Scientist: The target is molybdopterin oxidoreductase from a Clostridiales bacterium, possibly one domain of it: MKLICIKCPRGCEITVEGESITGNACPRGLEYAKEEMICPMRTVTYLAKSSYGIVPVKTDRDVPKADISKVVDEISKLQLGKVQIGDVVIKNILGLDANVVVTGEPYQE

The starting design is a 92-residue minibinder: GKYRFYNLNVEKESGEEVEKVFRFPIEVSAEEIVDEIMEFVKDIDMKSISIAEYDPKKGSARQVYFRRGEEVSSLEELKEKILKQIKEWWNQ

Structure prediction before any mutation:
């Protein structure tokens, strides 16, 4: 991802790859890039409880990294019945435009 | 229960995801678990890995995430960090 720094008259082109920030000519360019850094998005992988054992699940879209703890808290509240791979067990979790889906068969505890 | 479960999601640089569930008797050491995880990931061109653990003694799960170039820079560092994380989970 590339940004144009607006903190000084140079207008440096700043490259952001993951958390790596390069191309800044001054400390203000680095600070600007950190403030404009894209909200980190992550898939959440987890394990849910069910009557048939432990069920592997994941989000079907990335969610903000800052929301992962809330997402896993919601998944932890589940007590599933019988499920199949691909089932949506939480739709639009926390309004984040992501579902929680089953990725594997239950495993006996 | 008798087993700890690990649900792994490895994202490749291509964007493809590889998933694996491990089941280990609770007597298995953290070192042995990490060795199995590392054997699984050694031949994968990994961009990131998500690991969830279910611990039957606690009746709950926990998760951790590592991205290459952010949280880890090598497979050796990944191994060390996963081991540290599992030991921390067990001491909670």

Where do they meet?

Colleague: Every structure and outcome here is computed, not measured. The binder lays four strands against the target. Binder N7, A52 and A61 gather around the target strand carrying T45, Y46 and L47, while binder F5, V21 and Y54 cover a largely hydrophobic patch of target L47, I54, P56 and Y107. Binder glutamates form salt bridges with target R42, K58 and K65.

Scientist: Would you expect the first trial, D43N in a binder loop and S50N in strand 3, to loosen its hold on the target?

Colleague: No, it is predicted to tighten it. Binder S50 only grazes target T43 and T45, whereas the longer asparagine rests against T45. Binder position 43 makes no lasting contact either way. The added packing may explain the gain, though neither replacement is tested alone. Both are carried forward.

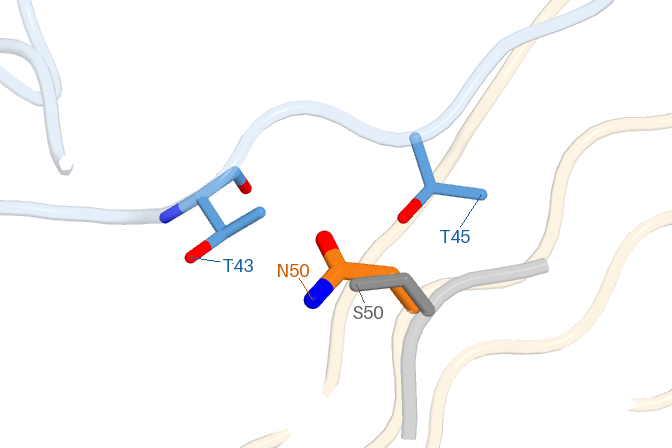
Binder S50N near target T43 and T45, with the old side chain gray, the new one orange and target residues blue. Here and below, any dashes link polar atoms that lie close in one sampled model; the text goes by what most predictions agree on, which may be fewer bonds.

Scientist: On that design, does F5L in strand 1 with G59K in strand 4 help or hurt?

Colleague: It hurts badly in the prediction, leaving no reliable bound arrangement. Binder F5 ordinarily lies against target I54, Y107 and E109, and the backbone of binder G59 hydrogen-bonds to target K49. Lysine might repel K49 or resist a backbone shape that glycine allows, but the lost ring could matter too. The pair is dropped.

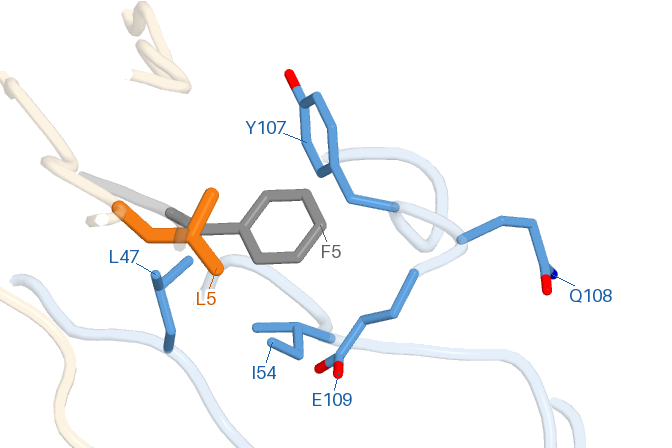
Binder F5L near target I54, Y107 and E109.

Scientist: Tell me whether A61F in strand 4, with E71D in a loop, affects binding.

Colleague: It seems to: predicted binding weakens greatly, and the binder cannot be placed with confidence. Binder A61 nestles against target Y46 and makes a backbone hydrogen bond to it, a close approach that a bulky ring may prevent. Binder E71 only brushes target K65 in the best design so far.

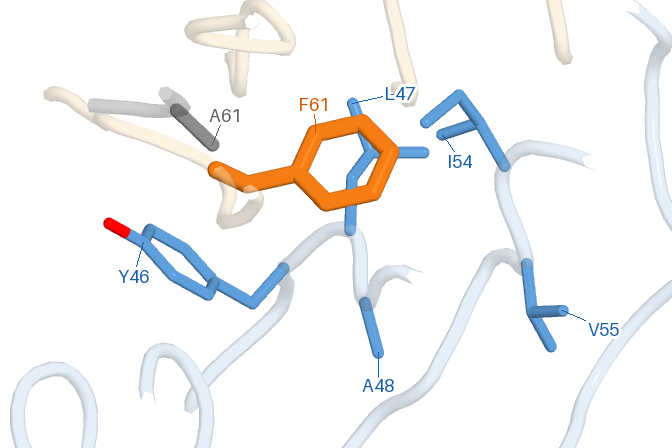
Binder A61F overlaid on the earlier pose, near target Y46 and L47.

Scientist: Would you expect E17D in strand 2, with A61D, to loosen the hold?

Colleague: Yes, the modelled hold loosens sharply, with no dependable complex. Aspartate may be too short to preserve binder E17's salt bridge with target K58, and at binder position 61 it would put a charge against the ring of target Y46. Either could be responsible.

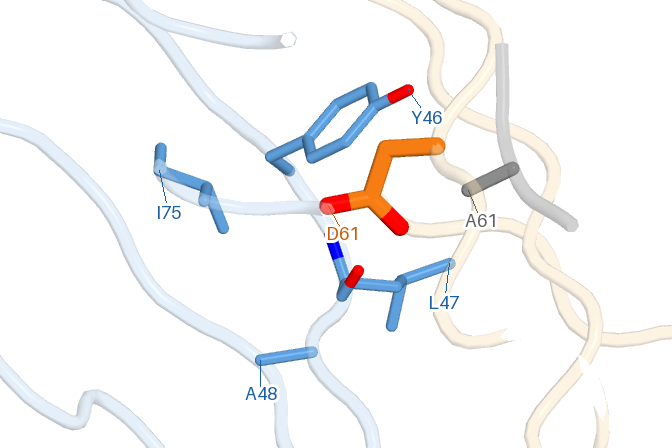
Binder A61D overlaid on the earlier pose, near target Y46 and L47.

Scientist: Does A52D in strand 3, with R62E in strand 4, help or hurt?

Colleague: It is predicted to hurt severely, and no convincing pose emerges. Binder A52 sits against target Y46 and L47, where an aspartate would probably have to shed water without a compensating partner. Binder R62 hardly reaches target Y46, although reversing its charge could contribute.

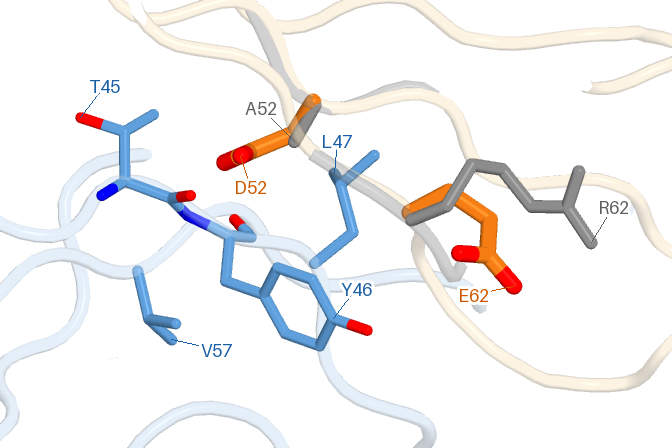
Binder A52D and R62E overlaid on the earlier pose, near target Y46 and L47.

Scientist: Tell me whether N7F in strand 1, with E71R, affects binding.

Colleague: It seems to: computed binding is far weaker, and the pose uncertain. Binder N7 touches target T45, L47 and P56 and hydrogen-bonds to the backbone of target Y46. A phenylalanine side chain needs more room and cannot make that bond. The new arginine might also repel target K65.

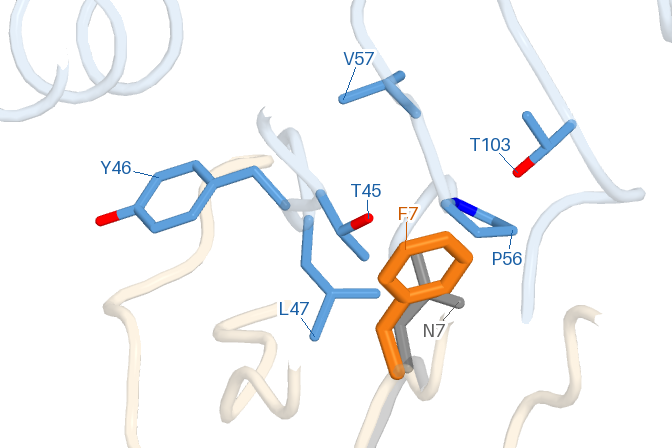
Binder N7F overlaid on the earlier pose, near target T45, Y46, L47 and P56.

Scientist: Would you expect F5Y, with V21M in strand 2, to loosen the hold?

Colleague: Yes, it is expected to loosen greatly, with no trustworthy placement. Binder V21 fits against target P56 and Y107, on the patch that binder F5 also covers. Adding a hydroxyl at one position and length at the other may overcrowd it.

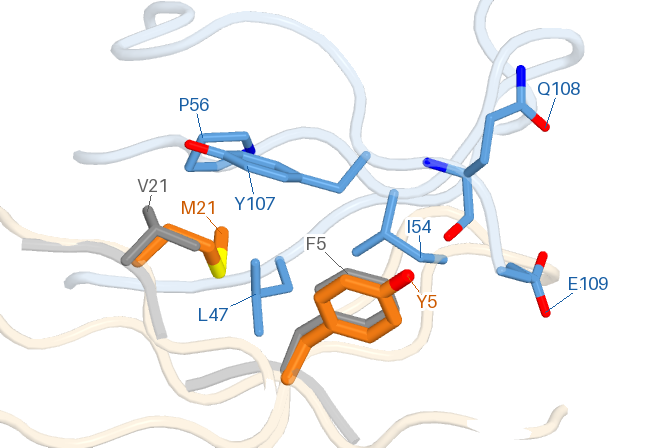
Binder F5Y and V21M overlaid on the earlier pose, near target I54, P56 and Y107.

Scientist: Does A61K with Y65L, both in strand 4, help or hurt?

Colleague: It hurts predicted binding considerably. Binder K61 keeps the backbone hydrogen bond to target Y46 but loses alanine's packing. Binder L65 still meets target R42, yet gives up tyrosine's packing and hydrogen bond with target K65. Elsewhere, binder N7 leaves target P56 and binder E19 loses its salt bridge to target K58. New contacts, including binder S60 against target Y46, apparently cannot compensate.

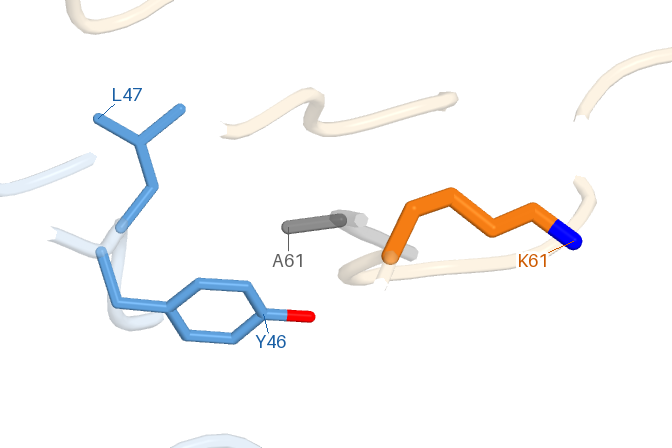
Binder A61K near target Y46 and L47.

Scientist: Tell me whether V21Y with E71M affects binding.

Colleague: It seems to: modelled binding falls steeply, and the binder finds no clear seat. Tyrosine may be too large for the space binder V21 occupies beside target P56 and Y107. Methionine also removes a negative charge near target K65, though that contact is marginal.

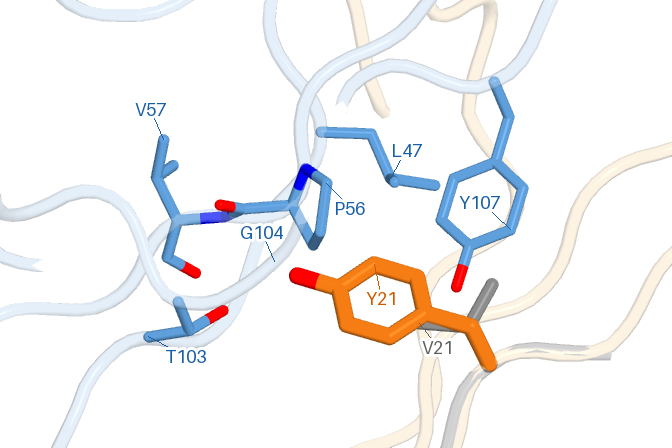
Binder V21Y overlaid on the earlier pose, near target P56 and Y107.

Scientist: Would you expect Y3R in strand 1 and E19K in strand 2 to loosen the hold?

Colleague: Yes, the predicted hold is much looser, without a reliable pose. Binder E19 pairs with target K58 and leans on target T103, so lysine would plausibly turn attraction into repulsion. Binder Y3 only skims target Q108 and E109, making its replacement the less obvious cause.

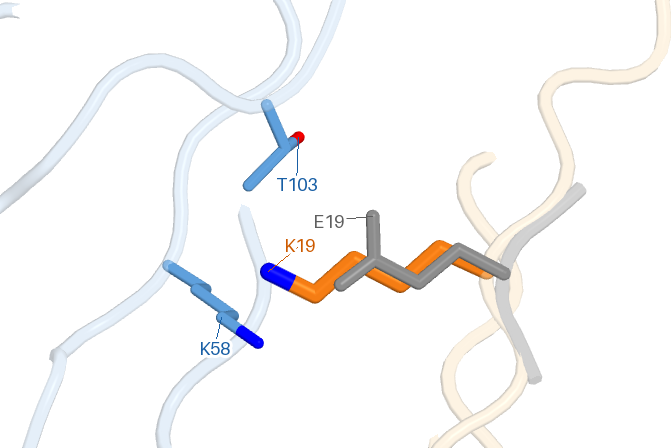
Binder E19K overlaid on the earlier pose, near target K58 and T103.

Scientist: Does Y3L with Y65N help or hurt?

Colleague: It hurts computed binding a great deal. Binder N65 hydrogen-bonds to target R42 but loses tyrosine's packing there and its contacts with target K65. Binder L3 just grazes target Q108, and binder R23 gains contact with target Y107. A small amide may be a poor substitute for a ring lying along those long, basic side chains.

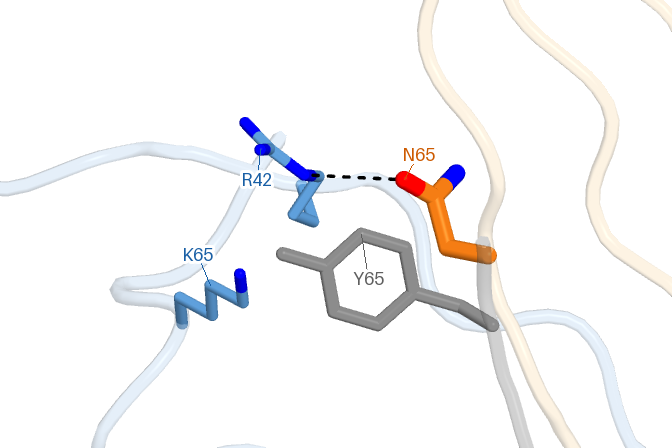
Binder Y65N near target R42 and K65.

Scientist: Tell me whether Q63T with V64I, both in strand 4, affects binding.

Colleague: It doesn't appear to: the prediction is about the same. Binder T63 stays against target Y46 and adds a hydrogen bond to the backbone of target T45, while binder N50 gains one to target T43. Binder position 64 has no steady contact either way. Extra hydrogen bonds may bring little because they replace bonds to water. The best design so far still carries only D43N and S50N.

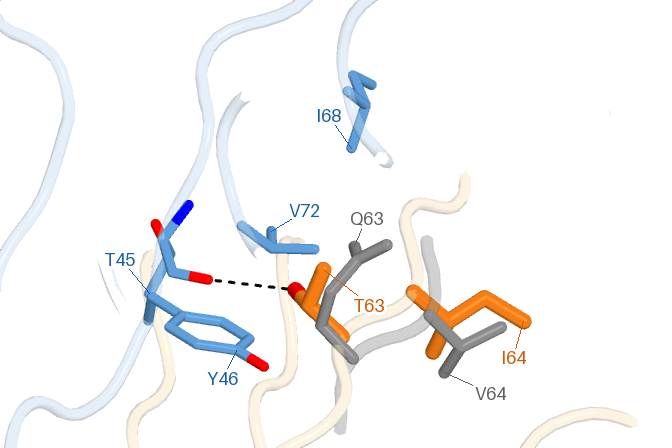
Binder Q63T and V64I with target T45, Y46, I68 and V72.

Scientist: Would you expect F5L with Q63S to loosen the hold?

Colleague: No, it is predicted to tighten it greatly. Binder L5 keeps contact with target I54 and Y107 but releases E109, and binder S63 still meets target Y46. Binder Y3 now lies against target E109, binder Y54 reaches target K49, and binder R23 hydrogen-bonds to the backbone of target Q108. Smaller side chains may let their neighbours settle closer, though the credit cannot be divided. This also suggests G59K was the liability when paired with F5L. F5L and Q63S both join the best design so far.

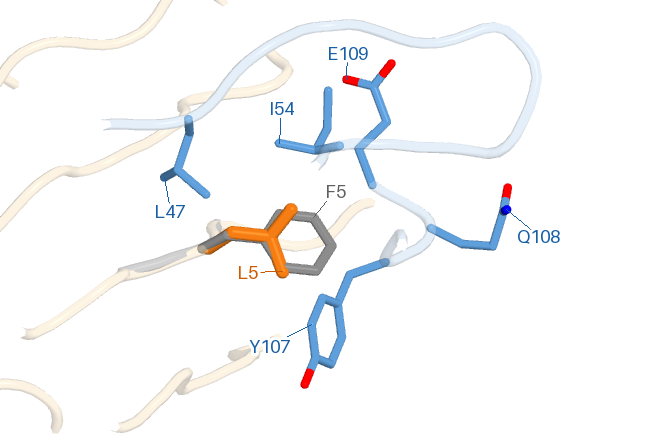
Binder F5L near target I54, Y107, Q108 and E109.

Scientist: On this new design, does N50Q with E53R, both in strand 3, help or hurt?

Colleague: It hurts modelled binding heavily. Binder Q50 keeps touching target T45, adds target V44 and hydrogen-bonds to the target backbone at T43 and T45. Binder position 53 remains at the fringe of target L47. However, binder N7 loses target P56, binder A52 loses target L47, and binder E19 loses its salt bridge. The local gains may come at the expense of the wider fit.

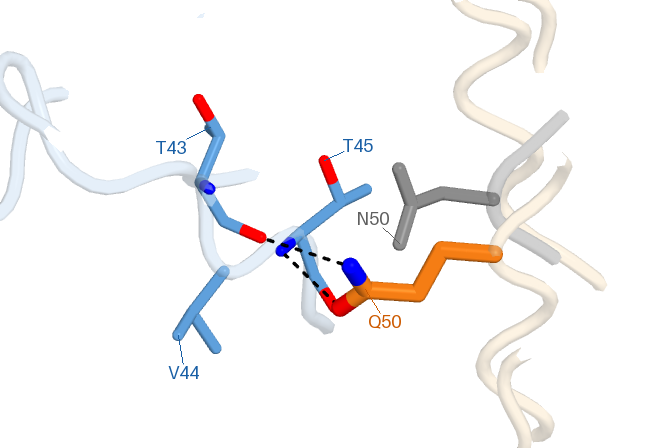
Binder N50Q near target T43, V44 and T45.

Scientist: Tell me whether L5F with V21M affects binding.

Colleague: It seems to: predicted binding weakens sharply. Binder F5 regains target E109, and binder M21 extends beyond target P56 and Y107 to L47 and I54, while the binder's own P56 loses target E109. These contacts don't readily explain so large a drop. Crowding is possible, and both trials containing V21M fare poorly.

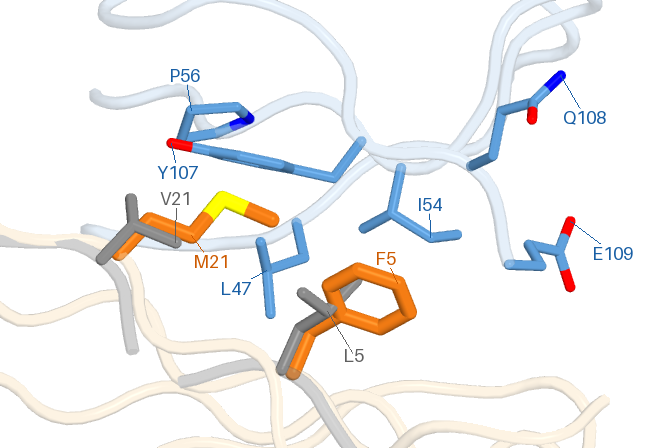
Binder L5F and V21M near target L47, I54, P56 and Y107.

Scientist: Would you expect Y65E and R67P, both in strand 4, to loosen the hold?

Colleague: No, the computed hold is essentially unchanged. Binder E65 stays against target R42, trading tyrosine's hydrogen bond for a salt bridge, and proline removes a positive charge near that arginine. Both look favorable electrostatically, but proline suits strands poorly and binder Y54 loses target K49, so the effects may cancel. Neither replacement is kept.

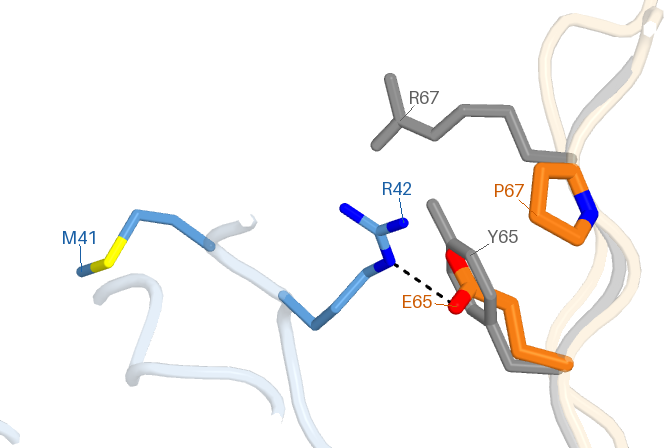
Binder Y65E and R67P near target M41 and R42.

Scientist: Does R23W in strand 2, with P56N in a binder loop, help or hurt?

Colleague: It is expected to hurt badly, and the bound arrangement becomes uncertain. Tryptophan probably cannot reproduce binder R23's hydrogen bond to the backbone of target Q108. Binder P56 rests on target E109, and asparagine may make that loop floppier.

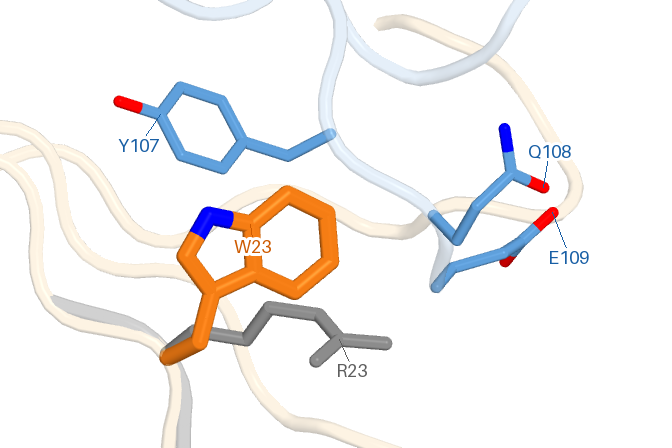
Binder R23W overlaid on the earlier pose, near target Y107, Q108 and E109.

Scientist: Tell me whether E17Q with R62L affects binding.

Colleague: It seems to: modelled binding is much weaker. Binder E17's salt bridge with target K58 becomes a hydrogen bond from a neutral amide, and binder position 62 loses its faint contact with target Y46. Binder A52 also parts from target L47, and binder Y54 from target E109, which binder L5 now touches. The charge may help anchor the sheet, but this trial doesn't isolate it.

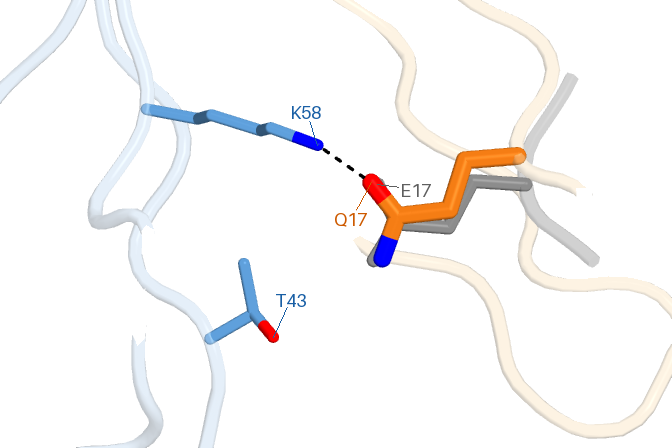
Binder E17Q near target T43 and K58.

Scientist: Would you expect K2M in a loop, with A52M, to loosen the hold?

Colleague: Yes, the predicted hold loosens drastically, leaving no credible pose. Binder K2 scarcely meets target E109, whereas binder A52 is tucked against target Y46 and L47. Since trials with both aspartate and methionine there fare badly, limited room is a reasonable inference.

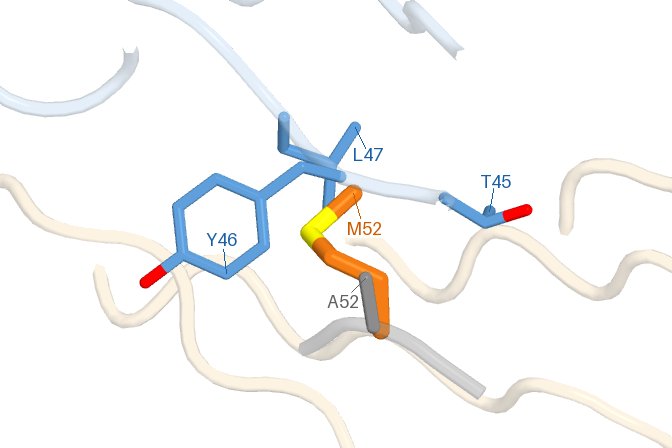
Binder A52M overlaid on the earlier pose, near target T45, Y46 and L47.

Scientist: Which design is best overall?

Colleague: The one carrying F5L, D43N, S50N and Q63S, which is predicted to bind far better than the start, with a confidently modelled interface: GKYRLYNLNVEKESGEEVEKVFRFPIEVSAEEIVDEIMEFVKNIDMKSINIAEYDPKKGSARSVYFRRGEEVSSLEELKEKILKQIKEWWNQ

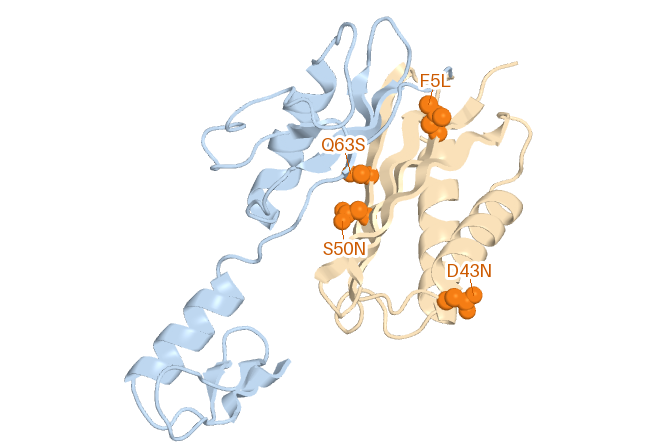
The whole final complex, with the target pale blue, the binder pale orange and side chains that differ from the start as orange spheres.

Scientist: So what does this target want from a binder?

Colleague: The replacements come in pairs, so preferences at single positions are inferences. Along target T45, Y46 and L47, the predictions favor compact binder residues: alanine at 52 and 61, serine at 63, and asparagine at 7 and 50, with binder N7 bonding to the target backbone. They also favor keeping binder G59 beside target K49.

Over target I54, P56 and Y107, they favor the modest aliphatic side chains of binder L5 and V21, flanked by binder Y3, R23, Y54 and P56 engaging target Q108 and E109. Target K58 is best matched by glutamates at binder 17 and 19. Beside target R42, tyrosine at binder 65 does well, as does glutamate when paired with R67P.

The predictions argue against bulk or charge at binder 52 and 61, larger residues at 7 and 21, and shortening, neutralizing or reversing the glutamates facing target K58. Above all, they favor preserving the close fit of the whole sheet over adding contacts at one spot.